# Reading the interface between a minibinder and a DUF1877 protein

The target was a DUF1877 family protein from Actinomycetes. Its binding site combined several loops, including the N-terminus, with neighbouring strands and one face of a helix.

Target sequence: MSLIVQAFVVEEDGTERDLDPPKPGGDLAGFEEWRKTVWGSAAVQALGAYWFPLLASGNPLTVPPHAVPELLEECALLRTHLDAIAPQADQWHTREWYVDALSKRLSNIKAVAEQALHAGGGVYFW

Starting minibinder, 64 residues: SIRALRRILKQALDDRHRAIKRGERVTLDGFDAQYLPLASTDDGRRAFDVARDNVAALIEEYQQ

Co-folded model of the target and the binder:
Amino acid sequence: MSLIVQAFVVEEDGTERDLDPPKPGGDLAGFEEWRKTVWGSAAVQALGAYWFPLLASGNPLTVPPHAVPELLEECALLRTHLDAIAPQADQWHTREWYVDALSKRLSNIKAVAEQALHAGGGVYFW
Amino acid sequence: SIRALRRILKQALDDRHRAIKRGERVTLDGFDAQYLPLASTDDGRRAFDVARDNVAALIEEYQQ
Repeated sequence: MSLIVQAFVVEEDGTERDLDPPKPGGDLAGFEEWRKTVWGSAAVQALGAYWFPLLASGNPLTVPPHAVPELLEECALLRTHLDAIAPQADQWHTREWYVDALSKRLSNIKAVAEQALHAGGGVYFW
Repeated sequence: SIRALRRILKQALDDRHRAIKRGERVTLDGFDAQYLPLASTDDGRRAFDVARDNVAALIEEYQQ
């Protein structure tokens, strides 16, 4: 399962419209198990993140427009602690492989959140 | 319908993402032949393009 992140805007009639990814592959937010093992991990919670840990439920997550700045603050926080939150090496990949993958996915989430902020919209994970 | 197509494309992405996690090699071989015929509308074609870009990004980022 793949975690997807998208920006959306609320139209005048109250309907939500999804925005295209900021770049090709720019909506990839990681492996599904990362909901619990990375984004919702004890380490991320201990850093004081609010929005990222909500992904651990496995439910779709909506970050409303007014909270997008908070999500961006969390992206900056997690960026400085990648080594602390990245998965350990396993039989298939090194820890460095996972740190690099995490870095790329966090950059995607940040870019989508910036897109939302510019558009006055929110962010949706699914 | 577009909802059915989006689910099919998401599953295609998920299968390849899981394969990468297992250290298996992923390609775009047959992707167009299998999924492009399902994309008969403008919205469907956009969904197809996004899914194809996601698979290409996985290949570029994880299999170099």

The target's loops supplied M1 and S2, a stretch running from D20 to F31, and the pair W92 and H93. Its strands contributed residues such as I4, D18 and W126, while its helix presented W97, K104 and R105. The binder met this surface with helices 1 and 3.

All structures and binding effects here, however believable, were computed and never measured. Each step mutated the parent sequence, meaning the best binder up to that point, and was judged against it.

## Along helices 1 and 3

Step 1 made the double mutation K10→F/Y62→N. In helix 1, binder K10 had hydrogen-bonded to the backbone of target S2 and lain against target I4 and W126. In helix 3, binder Y62 had touched target W97, A101 and R105, with a hydrogen bond to the arginine. The pair ranked about level with the parent sequence and was not kept. The phenylalanine retained the nonpolar contacts without the hydrogen bond, while the asparagine bonded to target R105 and, through its backbone, to W97. Both replacements may have preserved enough of the old roles, or their effects may have cancelled.

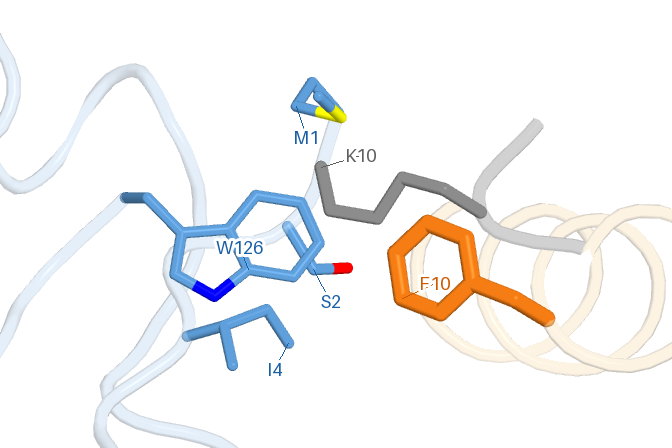
Binder K10→F beside target M1, S2, I4 and W126, with the old side chain in gray, the new one in orange and target residues in blue. These views use one predicted model apiece and draw its polar contacts as dashes; the description keeps to bonds found in a majority of the models.

Step 2 introduced D53→A in helix 3, where the aspartate had rested on target P24. The mutation was predicted to be neutral, and the parent sequence stayed as it was. Alanine reached the same proline, which suggested that this contact had little need of a carboxylate.

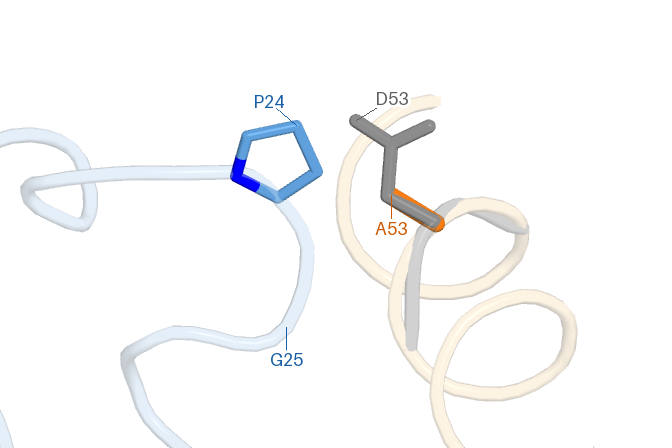
Binder D53→A near target P24 and G25.

Step 3 tested K21→L in helix 1. The lysine had lain against target F31 and Y98, formed a salt bridge with target E33, and used its backbone to hydrogen-bond to target H93. The variant came out roughly even in the prediction and was set aside. Leucine lost the salt bridge but preserved the rest. A nonpolar side chain suits aromatic neighbours, which may have offset the missing charge pair.

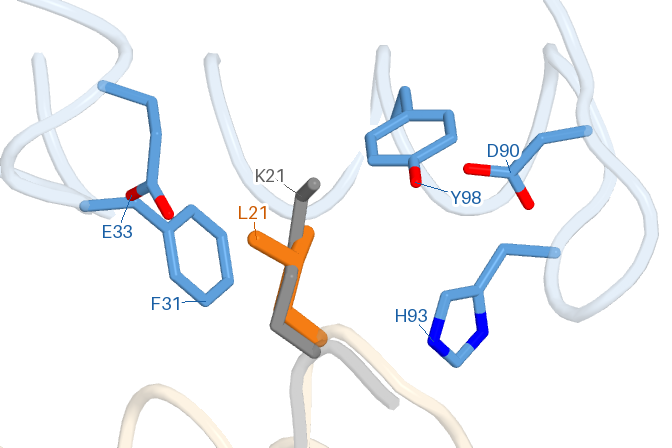
Binder K21→L among target F31, E33, D90, H93 and Y98.

## Helix 3 and the target loop around L28

Step 4 shortened a polar side chain with N54→S. The asparagine had hydrogen-bonded to target D27 and touched target L28. Serine ranked better and entered the parent sequence. It kept both partners, so the local contacts did not explain the gain, although a small hydroxyl group may have fitted more easily against the loop. Elsewhere, binder R22 met target W92, binder D14 rearranged its hydrogen bonding at the target's N-terminus, and binder I20 left target W97.

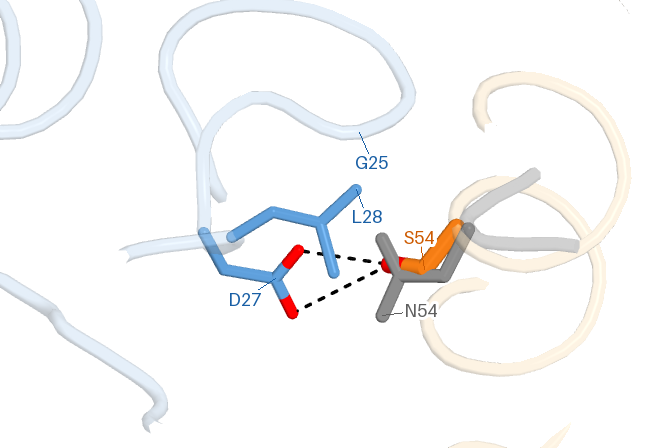
Binder N54→S facing target G25, D27 and L28.

Step 5 placed A57→E about a helical turn further along, where alanine had only grazed target P24 and G25. This variant underperformed in silico and was dropped. The glutamate lay against target G25 and L28. Neither offered a positive charge, so the added contact probably did not repay the cost of stripping water from a carboxylate.

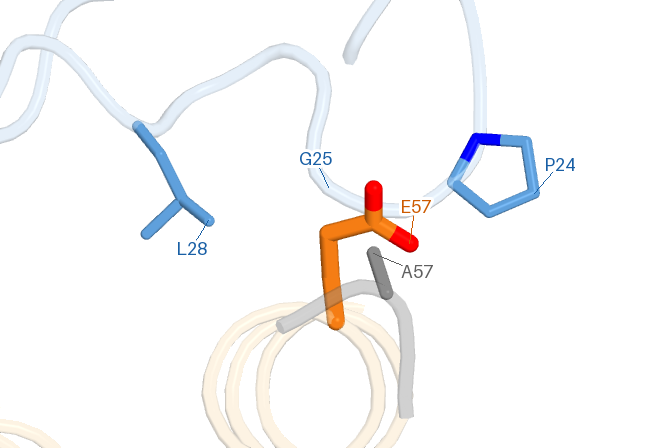
Binder A57→E alongside target P24, G25 and L28.

## The target's aromatic patch and basic helix face

Step 6 combined K21→L/E61→D. Binder K21 had still contacted target F31, Y98 and H93 and paired with target E33. Binder E61, in helix 3, had leaned on target K104 and formed a salt bridge with target R105. The combination came out ahead in the prediction, and both mutations were carried forward.

Leucine again gave up the salt bridge, while aspartate kept the glutamate's partners with a shorter side chain. Binder I20 returned to target W97, and binder Y62 reached target F31. A shorter acid has less flexibility to lose on pairing, which could have helped. However, K21→L had been neutral in a different parent sequence and E61→D was never tested alone, so the credit belonged to the pair.

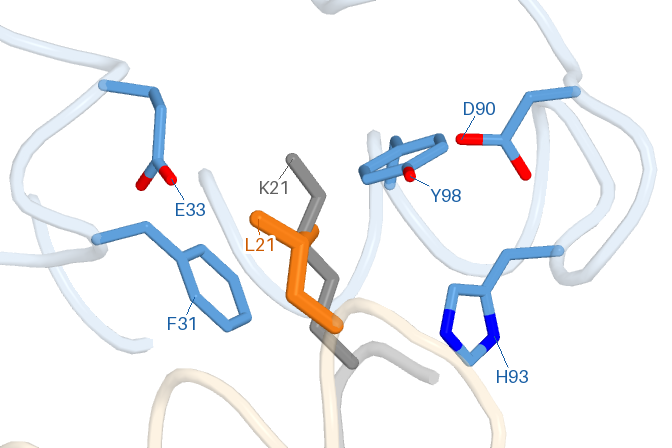
Binder K21→L shown with target F31, E33, D90, H93 and Y98.

Step 7 applied K10→I/L21→K. Binder K10 had touched target I4 and W126 and bonded to the backbone of target S2, while binder L21 had sat against target F31 and Y98. The result ranked worse, and neither mutation was retained. Isoleucine touched target M1, I4 and W126 but lacked the hydrogen bond, and the restored lysine formed salt bridges with target E33 and D90. The lost bond, or the poorer helix propensity of a β-branched residue, may have mattered, though the mutations could not be separated.

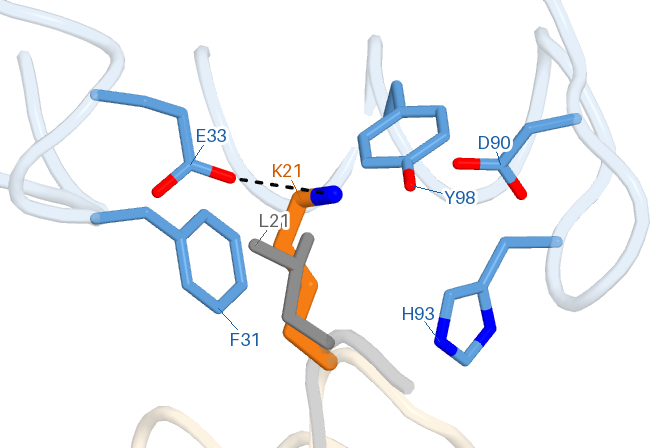
Binder L21→K amid target F31, E33, D90, H93 and Y98.

## Binder positions 54 and 57

Step 8 tried A57→E on the parent sequence that now held L21 and D61. The alanine had made only glancing contact with target P24, G25 and L28. The variant came out far behind in the prediction and was discarded. No reliable bound arrangement emerged, so there were no new contacts to interpret. A long, charged side chain may have been hard to accommodate beside the loop.

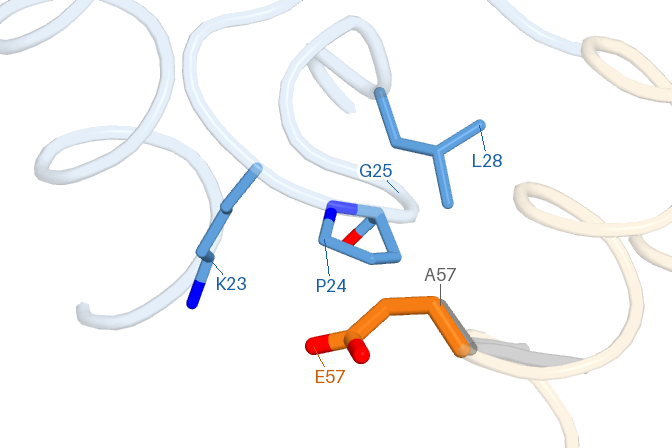
Binder A57→E with target K23, P24, G25 and L28.

Step 9 made the reversion S54→N, replacing a serine that had hydrogen-bonded to target D27 and touched target L28. It was predicted to be strongly deleterious, so serine stayed. Here too, the binder could not be placed on the target with confidence. The direction agreed with step 4 and suggested a preference for the smaller residue.

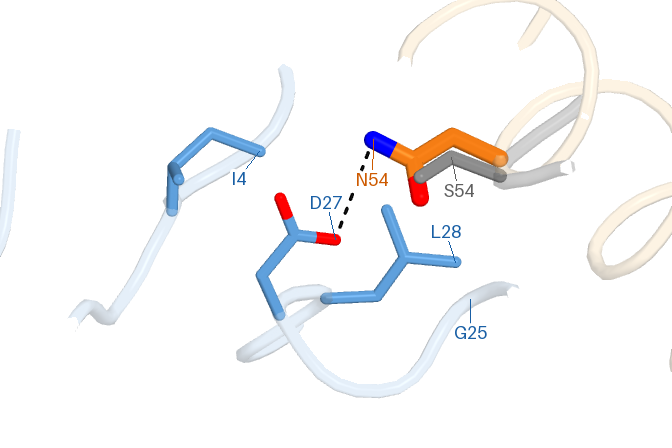
Binder S54→N near target I4, G25, D27 and L28.

## Helix 1, from the target's N-terminus to W92 and H93

Step 10 exchanged two arginines through R18→K/R22→L. Binder R18 had merely brushed target M1, as binder R22 had target W92. The pair underperformed in silico and was not adopted. Both replacements remained at the fringe, and the contacts offered no clear explanation for the decline.

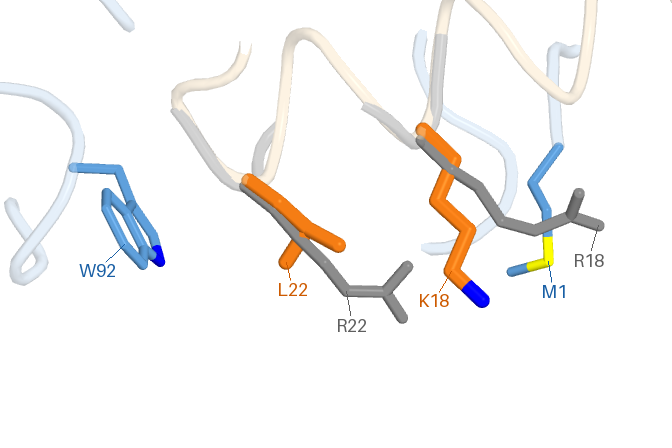
Binder R18→K/R22→L with target M1 and W92.

Step 11 changed both helices with D14→Q/Y62→V. Binder D14 had contacted target M1 and hydrogen-bonded to the backbone and side chain of target S2. Binder Y62 had nestled among target F31, W97, A101 and R105, bonding to the last. This variant ranked far worse and was dropped.

Glutamine kept the backbone bond to target S2 but lost the side-chain bond, and valine reached only target W97. Binder K10 and L13 also lost their contacts with target S2. Loosening two regions together probably contributed. Tyrosine could not be called essential, since it had been replaced without net cost in step 1.

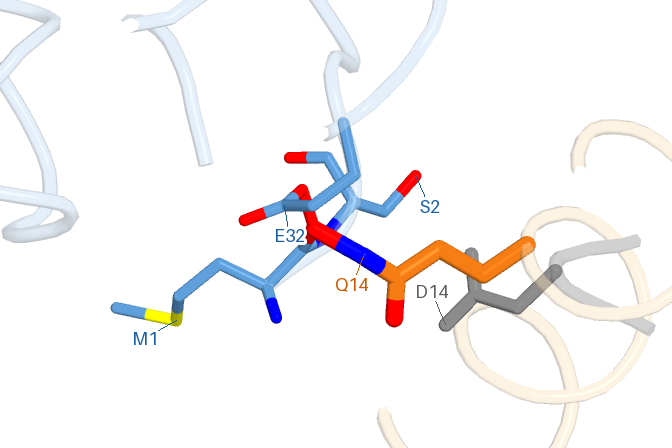
Binder D14→Q beside target M1, S2 and E32.

Step 12 introduced I20→Y. The isoleucine had touched target W97 and hydrogen-bonded through its backbone to target H93. Tyrosine outperformed it in silico and joined the parent sequence. The new side chain both lay against target H93 and hydrogen-bonded to it, plausibly because a phenol offers a histidine a flat surface as well as a polar group. Binder R6 also gained contact with target D18 and W126, and binder L21 with target W92, while some contacts with target S2 and L28 disappeared. A wider resettling of helix 1 may therefore have contributed.

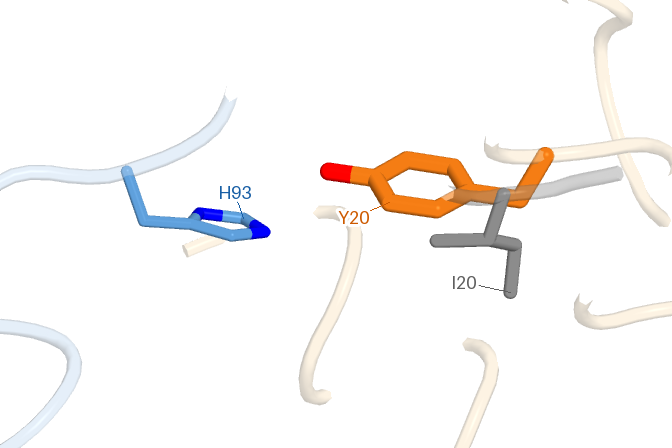
Binder I20→Y at target H93, with the old binder laid onto the new pose.

## The loop-facing side of helix 3

Step 13 joined S54→N/A57→E. Binder S54 had engaged target D27 and L28, whereas binder A57 had scarcely reached target G25 and L28. The pair came out behind in the prediction and was not kept. Asparagine preserved the serine's partners, and glutamate touched target L28 and formed a salt bridge with target R105. That bridge apparently could not compensate for larger residues beside the loop. The penalty was milder than either mutation had incurred alone in steps 8 and 9, a reminder that an effect can depend on the surrounding sequence.

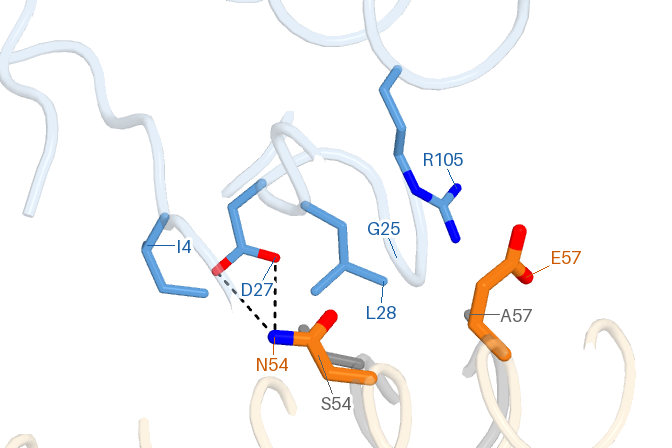
Binder S54→N/A57→E opposite target I4, G25, D27, L28 and R105.

## The middle and beginning of helix 1

Step 14 enlarged a ring with H17→Y, where histidine had rested against target F31. The mutation ranked far worse, and histidine remained. Tyrosine touched target M1 and F31 and hydrogen-bonded to target E33, but binder Y20 no longer lay against target H93. The larger ring may have made its own contacts at the expense of its neighbour's fit.

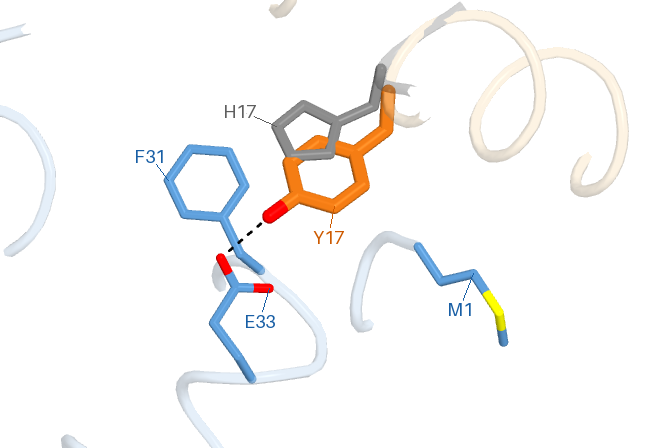
Binder H17→Y among target M1, F31 and E33.

Step 15 made R6→P. The arginine had lain along target W126 and D18, forming a salt bridge with the latter. Proline was predicted to be highly deleterious and was rejected. It still touched target W126, but the salt bridge was gone, and binder K10 now paired with target E32 while approaching the like charge of target R35. Proline lacks the backbone NH used in helical hydrogen bonding, so distortion of helix 1 may have compounded the lost charge pair.

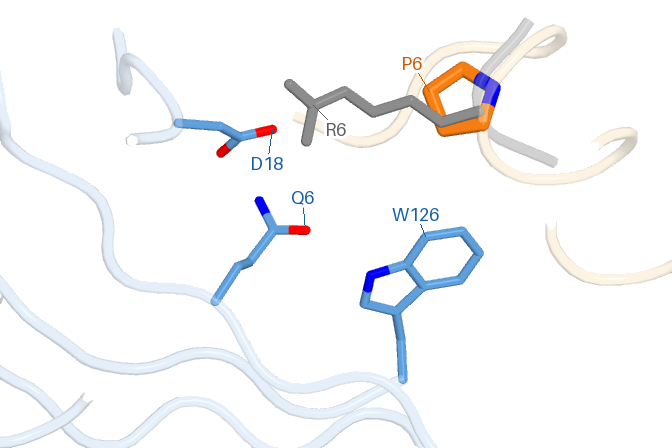
Binder R6→P next to target Q6, D18 and W126.

## Helix 3 near target P24

Step 16 paired D53→A/S54→N. Binder D53 had rested on target P24, and binder S54 had bonded to target D27 while touching target L28. The variant underperformed in silico, leaving the parent sequence unchanged. All those contacts persisted, so they did not account for the result. The earlier single mutations made asparagine the likelier cause, because D53→A had been neutral and S54→N deleterious.

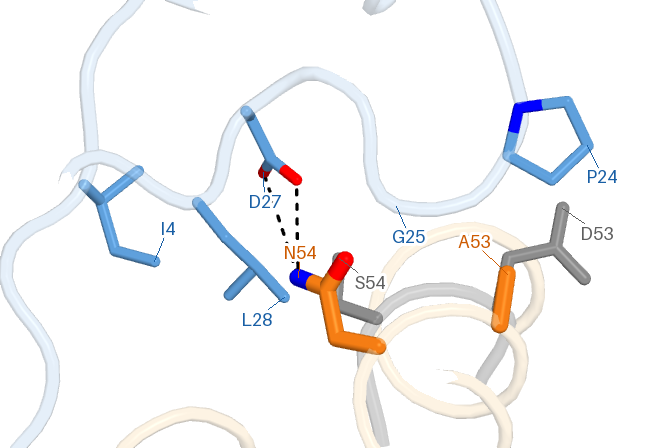
Binder D53→A/S54→N with target I4, P24, G25, D27 and L28.

Step 17 removed a methyl group through A51→G, at a position with no lasting target contact. It ranked about the same and was not carried forward. Glycine made no steady contact either, and the helix seemed to tolerate the added flexibility.

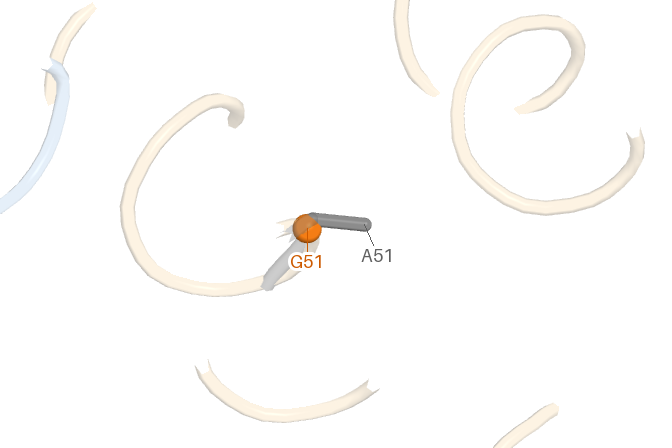
Binder A51→G, with no target residue near enough to be drawn.

## The target's N-terminal backbone

Step 18 replaced an acid with its amide, D14→N. The aspartate had touched target M1 and hydrogen-bonded to the backbone of target S2. Asparagine came out behind in the prediction and was not retained. It made the same contacts, although binder K10 moved its hydrogen bond from the backbone of target S2 to that of target W126. A negative charge may have suited the target's N-terminal region better, an inference also consistent with the glutamine variant in step 11.

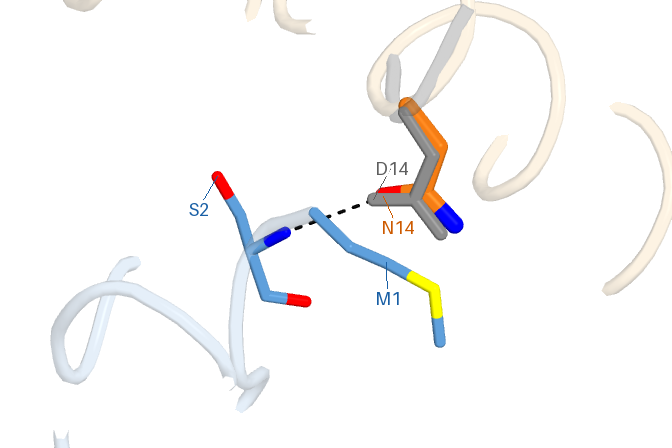
Binder D14→N beside target M1 and S2.

## The whole interface

The best design overall came from step 12 and carried I20→Y/K21→L/N54→S/E61→D. It ranked far better than the start, and its interface was predicted with confidence.

Final sequence: SIRALRRILKQALDDRHRAYLRGERVTLDGFDAQYLPLASTDDGRRAFDVARDSVAALIEDYQQ

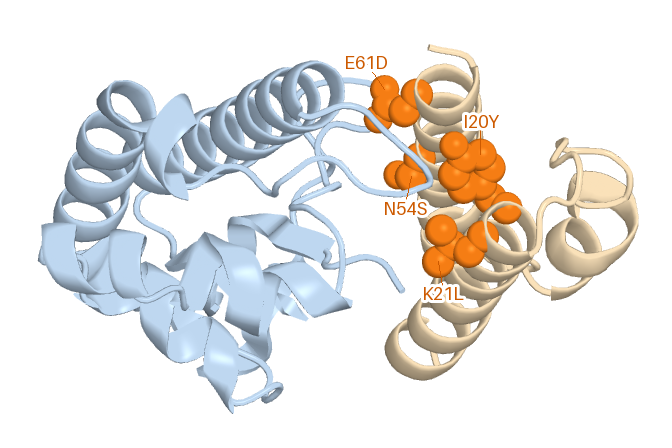
The whole final complex, with the target in pale blue, the binder in pale orange and side chains that differ from the start as orange spheres.

The predictions favored an unbroken helix 1 spanning the target from D18 to H93. At one end, binder R3 and R6 supplied positive charges for target D18. In the middle, binder K10 offered a long side chain to target I4 and W126, while binder L13 and an acidic D14 met the target's N-terminus. Further along, the preferred binder residues were a compact H17 against target F31 and an aromatic, hydrogen-bonding Y20 against target H93. Binder L21 touched target W92, and a salt bridge from that position had shown no predicted advantage.

On helix 3, the predictions favored small residues beside the target loop: serine at binder position 54 for target D27 and L28, and alanine at 57. Binder V50 and D53 covered target P21 and P24, with no evident need for charge at 53. An acid at binder position 61 complemented target K104 and R105, and binder Q64 added a hydrogen bond to that lysine. The changes to avoid for predicted binding were proline at binder position 6, a neutral amide at 14, tyrosine at 17, asparagine at 54 and glutamate at 57, even where they preserved or added contacts.